Reshaping a minibinder for Albugo eIF3 subunit K

The target is eukaryotic translation initiation factor 3 subunit K from Albugo, possibly just one domain of it: MFEAQCVVEFRNVDSSSRSQIQEKLLEISKSNQLYSVELVDLLEQYVTEQVENSWIDIDANFTLLRLYLIYNDRVNASHCLKILIKSLMVAPESHFVGTVSLLPASIRENEDIRAVTQAGFLLKACRFEEFWASNLDFAQEIQGFHDAIRYYIKSVVQTSHSRIRLPVLRKMLNVSEKEMQALVSAENWTCEDDLIRFPGNGENQMRPKRFHEKIECEDVFKVIYTVVK

The starting binder is an 89-residue minibinder: GSFEDEVMKIVFAILDSPDDGENIEEKKAQIIGLIKHLVHIIRKLKERIPALRENGEDEDEIPKLRKLIKFLQNIIKVLVAELEMLESQ

Computed backbone of the complex, before any changes:
């Protein structure tokens, strides 16, 4: 029922469907010149194209944010906001933190950017009711924002629960009773006495989470802190 | 400057390098090493500013040094963000 966003990589788009901007980016990447300040305008046009076509090209967007960090006078808050919103629409735990880390200091105090940033961390912490209470209505400019978030929440709940009370899930998804009933029917979930049961599979049982090896980043941050101040 | 261009080439070559399998730890080590080297350069550049002020003869050099220091600080921010992303994998 809810739809995930289409992830693209301009390097991997089939030549018969590649856009003009994607062709220019591919040509430049083959010449190893994806660090030129002249690319800022092209990458900004590509952000606009991504919004218009409901695409997300994460690597291209990271490149633009890196260029903004290096060339601070080129920073465009509107494009940064669009990139941040789209990073939530794919997989908040995968790319959102990296996007936040790349945001220039000059725009971190922007009210909309702060609101999306705070809401993104609520999603990562599975604090879904608080996420909806933050009222990100302006983010609906990006077509499919709420549906992408609902797809994510549904995915998390199905992975972590074998069953859930219908009123609880409805609040997590922030949907009406009619929308909830339509979702239950579309997903073939069983619902008896307001208890929804998800189809059993290995994915919704307790499993050890994958642990990432930790590198001593705090020591590097201490050194950077002494110099950047 | 040609120094900034060389720094950009090195940084983006590292950012574009493979990060899968056993390559991720080599990439992390390269990033950490580069950050330490850039921090050392920034310290040396910051030490020149008081000396130039006392001389007064190189007043035009102080803004150039501050711009270079800022550029290098921004490069470190990019490298730190990459390191954070690699550690989350």
């Amino acid at each position: 029922m809810f739809e995930a966003q289409c992830v693209v990589e301009f390097r991997n788009v089939d030549s018969s469907s590649r856009s003009q901007i994607q062709e220019k980016l591919l040509e430049i990447s083959k010449s190893n010149q994806l660090y030129s300040v002249e690319l800022v305008d092209l990458l900004e046009q590509y952000v606009t194209e991504q919004v218009e076509n409901s695409w997300i090209d994460i690597d291209a967007n990271f490149t633009l944010l890196r260029l903004y960090l290096i060339y601070n006078d080129r920073v465009n808050a509107s494009h940064c906001l669009k990139i941040l919103i789209k990073s939530l629409m794919v997989a908040p735990e995968s790319h959102f933190v990296g996007t936040v880390s790349l945001l220039p200091a000059s725009i971190r105090e922007n009210e909309d950017i702060r609101a999306v940033t705070q809401a993104g961390f609520l999603l990562k912490a599975c604090r879904f009711e608080e996420f909806w209470a933050s009222n990100l209505d302006f983010a609906q400019e990006i077509q499919g924002f709420h549906d992408a978030i609902r797809y994510y929440i549904k995915s998390v709940v199905q992975t972590s629960h074998s069953r859930i009370r219908l009123p609880v899930l409805r609040k997590m998804l922030n949907v009406s009773e009619k929308e909830m009933q339509a979702l239950v029917s579309a997903e073939n979930w069983t619902c008896e006495d307001d208890l929804i049961r998800f189809p059993g599979n290995g994915e919704n049982q307790m499993r050890p989470k994958r642990f990432h090896e930790k590198i001593e980043c705090e020591d590097v941050f201490k050194v950077i802190y002494t110099v950047v101040k | 400057g040609s120094f900034e261009d060389e720094v950009m080439k090195i940084v983006f070559a590292i950012l574009d390098s493979p990060d899968d399998g056993e390559n991720i730890e080599e990439k992390k080590a390269q990033i950490i090493g580069l950050i330490k080297h850039l921090v050392h350069i920034i310290r040396k550049l910051k030490e020149r500013i008081p000396a130039l002020r006392e001389n007064g003869e190189d007043e035009d050099e102080i803004p150039k040094l501050r711009k270079l220091i800022k550029f290098l600080q921004n490069i470190i921010k990019v490298l730190v963000a990459e390191l954070e992303m690699l550690e989350s994998q």

In the starting model, the binder's first and third helices meet a patch around target Y35, R66, L69 and I70, with the third continuing toward target F62, G98, S101 and L102. The second helix and part of the third lie against the target's C-terminal stretch, from I215 to V228. All structures and binding effects here are computational predictions, and only experiments could confirm them.

Each design mutates the parent sequence, meaning the best binder so far, and is compared with it.

1. K9R in the first helix, with K28E and V39L in the second, is predicted to be tolerated. Arginine gives up the lysine's contact with target Y35, glutamate lets go of target I215, and leucine keeps target V227 but loses V223. The third helix picks up some packing on the same C-terminal stretch, which may compensate. The parent sequence stays.

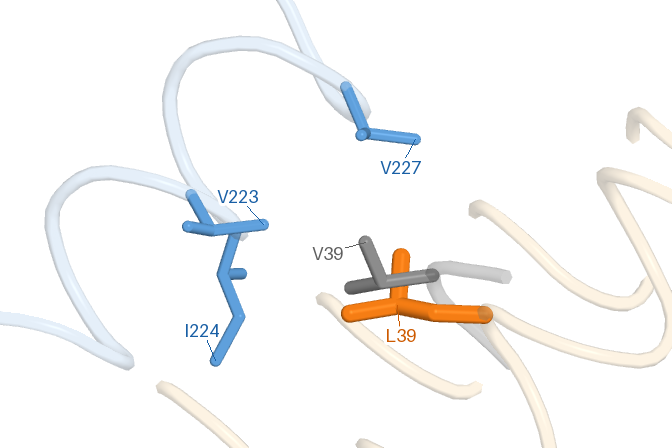
V39L beside target V223, I224 and V227, with the old side chain in gray, the new one in orange and target residues in blue. These views use one predicted model apiece and draw its polar contacts as dashes; the description keeps to bonds found in a majority of the models.

2. V78E, alone in the third helix, is predicted to be severely damaging. The valine sits against target R66, L69 and I70, and with glutamate there the model finds no reliable binding arrangement. A nearby arginine might seem to invite an acid, but the likely problem is burying a charge against leucine and isoleucine. The valine is kept.

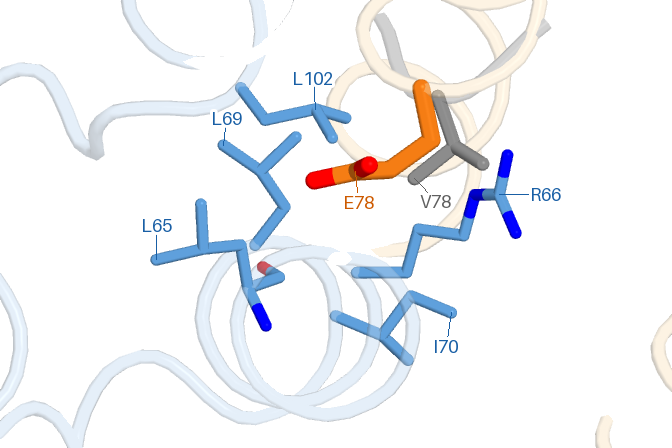
V78E overlaid on the earlier design's pose, with target L65, R66, L69, I70 and L102.

3. Combining L15F in the first helix with F71Y and L83A in the third gives a design that ranks far lower. The new aromatic side chains keep their predecessors' partners, target R66 for position 15 and target I70 for position 71. Alanine no longer reaches target C217, and the second helix loses some packing. Any of the three could be responsible, and none is kept.

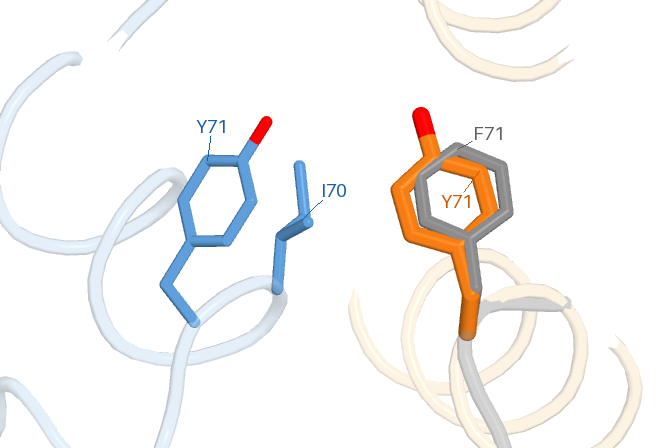
F71Y with target I70 and Y71, the old binder superimposed on the new pose.

4. F12Q and S88A together are predicted to be harmless. In the first helix, phenylalanine lies against target Y35, R66 and I70. Glutamine instead settles along the target loop at N32, L34 and Y35, hydrogen bonding to the L34 backbone, while binder L15 gains contact with target Y35. The alanine only grazes target F211. Polar bonding appears to make up for lost aromatic packing, but a tie leaves the parent sequence in place.

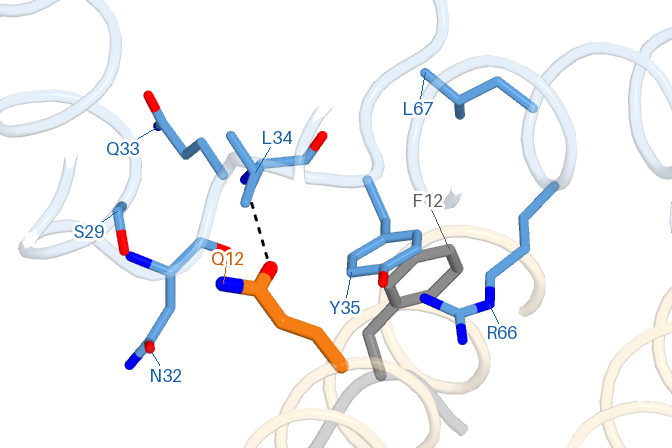
F12Q among target S29, N32, Q33, L34, Y35, R66 and L67.

5. A design carrying F12H, E25D and Q73K is far inferior by the score. Histidine contacts target L34 and Y35 without the backbone hydrogen bond that glutamine made. Aspartate loses a faint contact with target E213 and I215, and lysine gives up binder Q73's hydrogen bond to the target V227 backbone. The binder also shifts, making the cause hard to assign. All three are dropped.

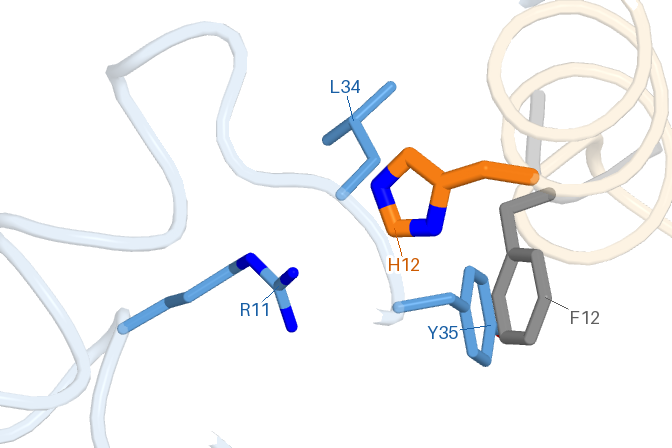
F12H with target R11, L34 and Y35, the old binder superimposed on the new pose.

6. I32P, N74R and E84R are jointly predicted to diminish binding. Proline removes the isoleucine's packing on target I215 and V220 and, lacking a backbone NH, may disturb the second helix. Arginine at 74 trades a hydrogen bond with target N72 for one to the I70 backbone and loses contact with L69. Position 84 only brushes target S101 either way. The binder moves, and the parent sequence is retained.

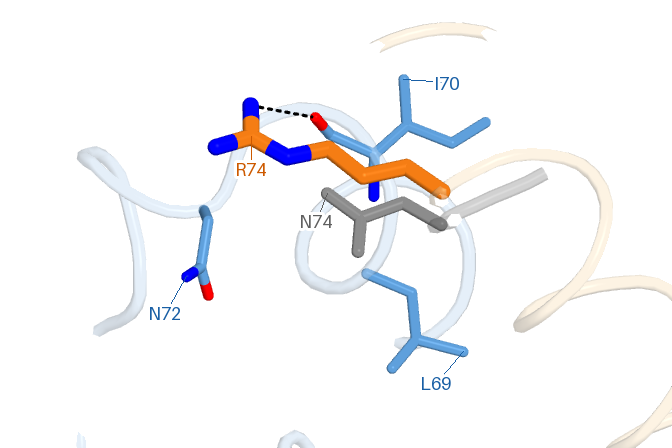
N74R beside target L69, I70 and N72.

7. With F12L, E25K and S88T, the design ranks much lower. No dependable pose emerges, so there are no new contacts to interpret. Leucine offers target Y35 neither an aromatic ring nor a hydrogen-bonding group, which may matter. However, this design and design 5 both also replace binder E25, so position 12 cannot be singled out. Nothing carries forward.

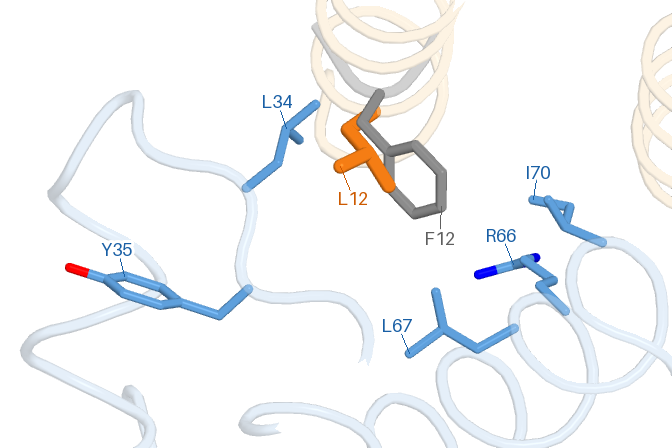
F12L with target L34, Y35, R66, L67 and I70.

8. The set L15M, E82Y and Q89N is predicted to be harmful. Methionine still rests on target R66, as leucine did, and the binder's last residue stays clear of the target. Tyrosine at 82, though, replaces a salt bridge to target R66 with a glancing touch. Losing that charge pair is a plausible cause, although the second helix also sheds contacts. The set is discarded.

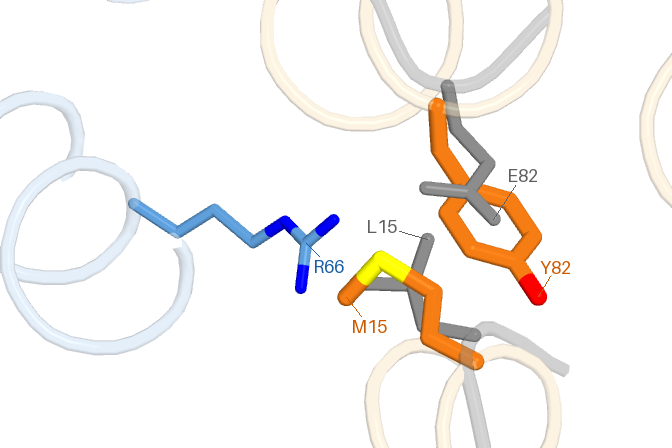
L15M and E82Y next to target R66.

9. Pairing V78Y with E84F in the third helix is predicted to be highly damaging. The model again cannot place the binder with confidence. Binder E84 had little contact with the target, whereas V78 nestles against target R66, L69 and I70, where tyrosine may be too bulky. Together with design 2, this suggests a need for a compact nonpolar residue, though E84F could contribute. The parent sequence stands.

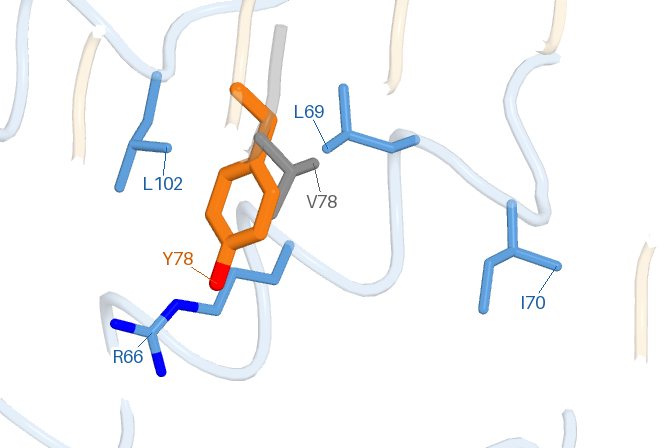
V78Y with target R66, L69, I70 and L102.

10. K28M, Q73V and S88N leave the ranking about level. Methionine in the second helix keeps target I215 and adds H212. Valine cannot make the glutamine's hydrogen bond to the target V227 backbone, and asparagine just skims target V97. That hydrogen bond therefore looks dispensable, or easily offset. The mutations are not adopted.

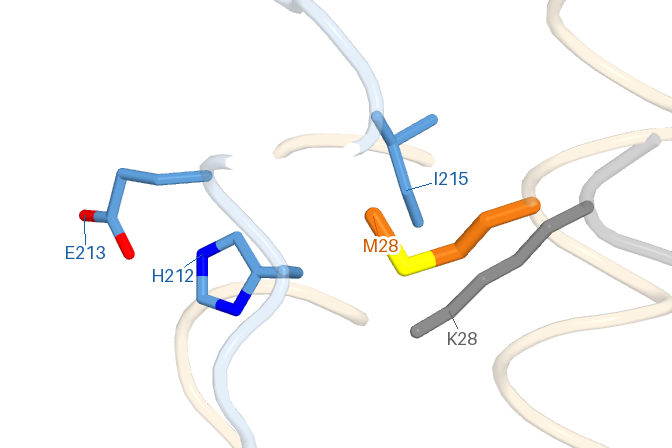
K28M beside target H212, E213 and I215.

11. For I35L with K70A, the prediction is essentially no change in binding. Leucine in the second helix covers target V220 and I224 just as isoleucine did, as one might expect of similar hydrophobic side chains. Alanine removes only the lysine's marginal contact with target N72. The parent sequence is unchanged.

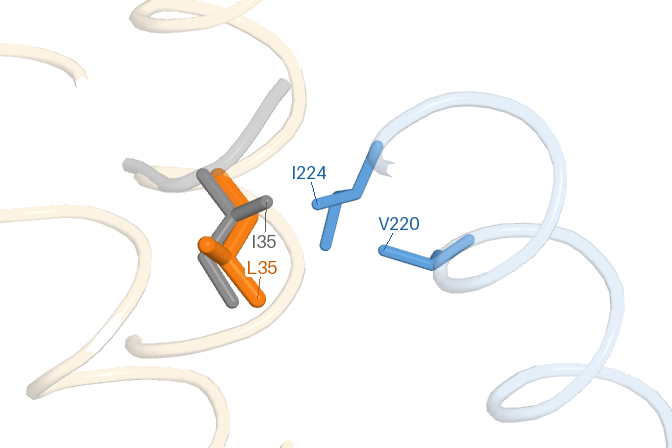
I35L against target V220 and I224.

12. V11L, a lone mutation in the first helix, is predicted to be advantageous. Valine has no persistent target contact, while the longer leucine just reaches target I70. So light a touch hardly explains the gain. Leucine also favors helices more than valine does and may steady this part of the binder. The V11L design becomes the parent sequence.

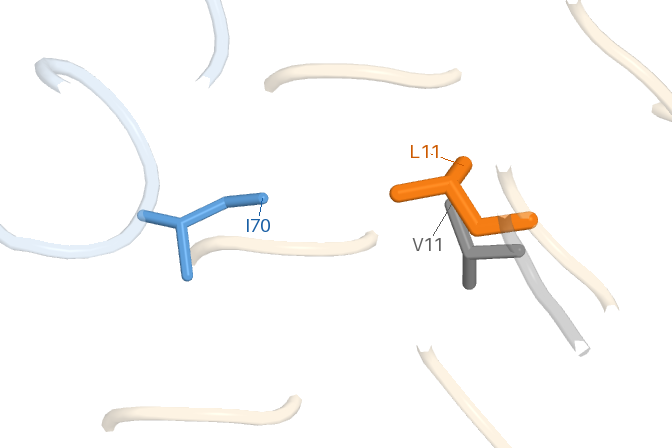
V11L near target I70.

13. Adding F12Q, A13Q and E82D is predicted to boost binding. Where phenylalanine rested on target Y35, glutamine keeps that contact, adds target N32 and hydrogen bonds to the backbone of target S29, Q33 and L34. An amide can both donate and accept hydrogen bonds, which suits exposed backbone. Binder Q13 grazes target N32, and the shorter D82 preserves the salt bridge to target R66.

Nearby, binder L11 and L15 gain packing on target Y35 and binder F71 on target Y71, though binder N74 loses its bond to target N72. F12Q only tied in design 4, so its value may depend on its neighbors, and it cannot take sole credit. All three mutations join the parent sequence.

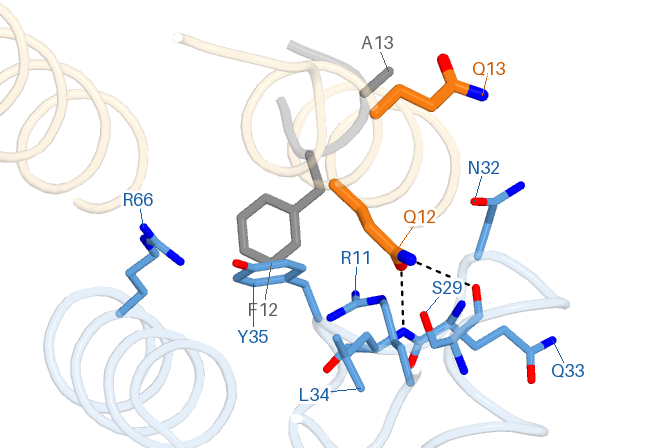
F12Q and A13Q with target R11, S29, N32, Q33, L34, Y35 and R66.

14. Q73K plus A81I, both in the third helix, ranks higher. Alanine scarcely reaches target S101 and L102, whereas isoleucine packs against both, probably filling spare room. Lysine abandons what had become a faint contact with target V227 and V228. The binder shifts, bringing its M8 onto target Y71 and its Q12 onto target L34, while the second helix releases target V220 and I224.

A81I is the more obvious contributor, but it is not tested alone. The result also shows that Q73K, part of design 5, can be accommodated in this setting. Both mutations are carried forward.

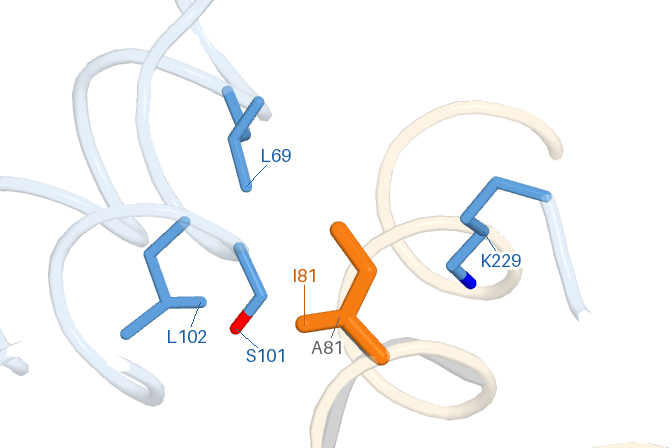
A81I with target L69, S101, L102 and K229, the old binder superimposed on the new pose.

15. The combination of K9G, D16L and D82Q is inferior by the score. Glycine loses the lysine's contact with target N32 and may loosen the first helix. Leucine removes a salt bridge to target R11, and glutamine reduces the one with target R66 to a neutral hydrogen bond. The binder shifts and regains second-helix contacts, which apparently cannot offset these losses. The parent sequence holds.

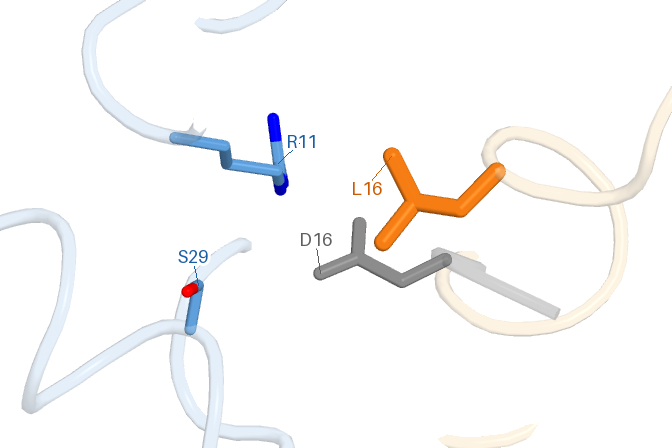
D16L near target R11 and S29.

16. K9T, L15K and D16E, all in the first helix, are predicted to diminish binding sharply. Threonine weakens the contact with target N32, while glutamate keeps the salt bridge to target R11. Lysine at 15 loses the leucine's packing on target Y35 and puts a positive charge beside target R66. That repulsion is the likeliest culprit, though the binder also moves and its M85 leaves target L102. None is retained.

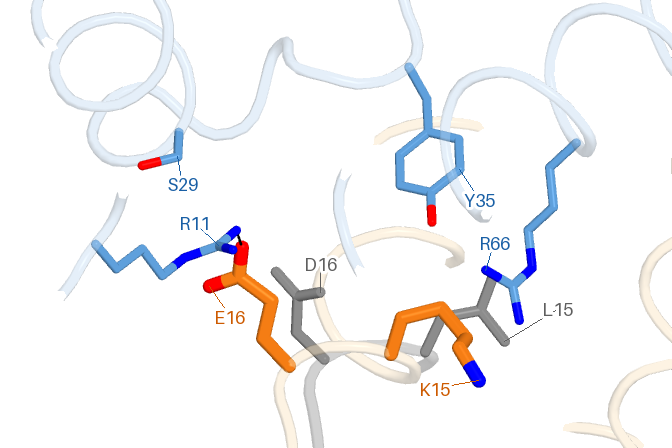
L15K and D16E with target R11, S29, Y35 and R66, the old binder superimposed on the new pose.

17. N74G with I81H ranks far lower. Glycine loses the asparagine's hydrogen bond to the target I70 backbone and most of its packing, and may destabilize the third helix. Histidine still contacts target S101 and L102 and adds hydrogen bonds to S101 and the G98 backbone, but the pose changes and binder M85 loses target L102. The new bonds evidently do not rescue the pair, and both mutations are dropped.

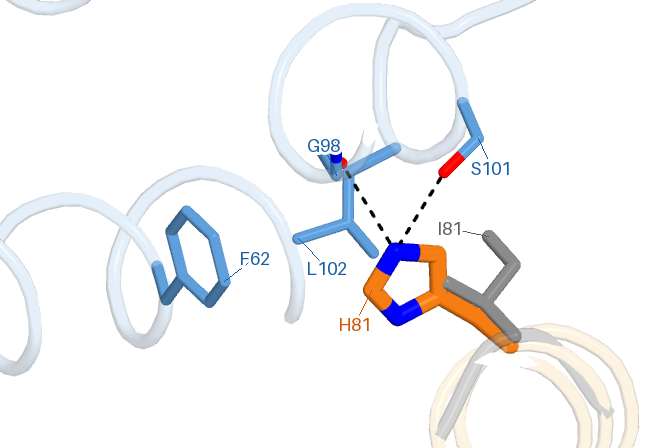
I81H with target F62, G98, S101 and L102, the old binder superimposed on the new pose.

The best overall is design 14, which carries V11L, F12Q, A13Q, Q73K, A81I and E82D. It ranks far above the start and has a confidently predicted interface.

Its sequence is: GSFEDEVMKILQQILDSPDDGENIEEKKAQIIGLIKHLVHIIRKLKERIPALRENGEDEDEIPKLRKLIKFLKNIIKVLVIDLEMLESQ

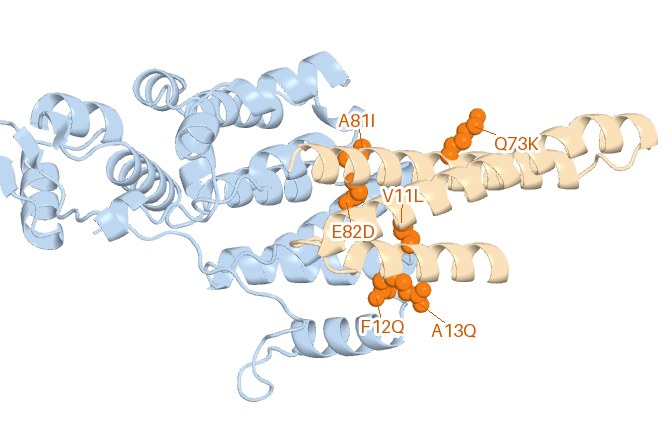
The final complex, with the target in pale blue, the binder in pale orange and side chains that differ from the start as orange spheres.

The predictions favor a binder that grips this target with its first and third helices. At the center, they prefer compact, nonpolar V78 against target R66, L69 and I70. Hydrophobic M8, L11, L15, F71 and I75 on the binder cover target Y35, I70 and Y71, while binder I81 and M85 fill the patch around target F62, G98, S101 and L102. The second helix's contacts with the target's C-terminal stretch appear expendable.

Around that core, the favored designs place glutamine at binder position 12 to bond with the backbone of target S29, Q33 and L34, and asparagine at 74 for the target I70 backbone. Acids at binder positions 16 and 82 pair with target R11 and R66, respectively. The clearest thing to avoid is an acid at 78. With less certainty, since these mutations came in groups, the predictions also disfavor a bulky ring at 78, a positive charge at 15, neutral replacements for the two acids, and glycine or proline within the helices.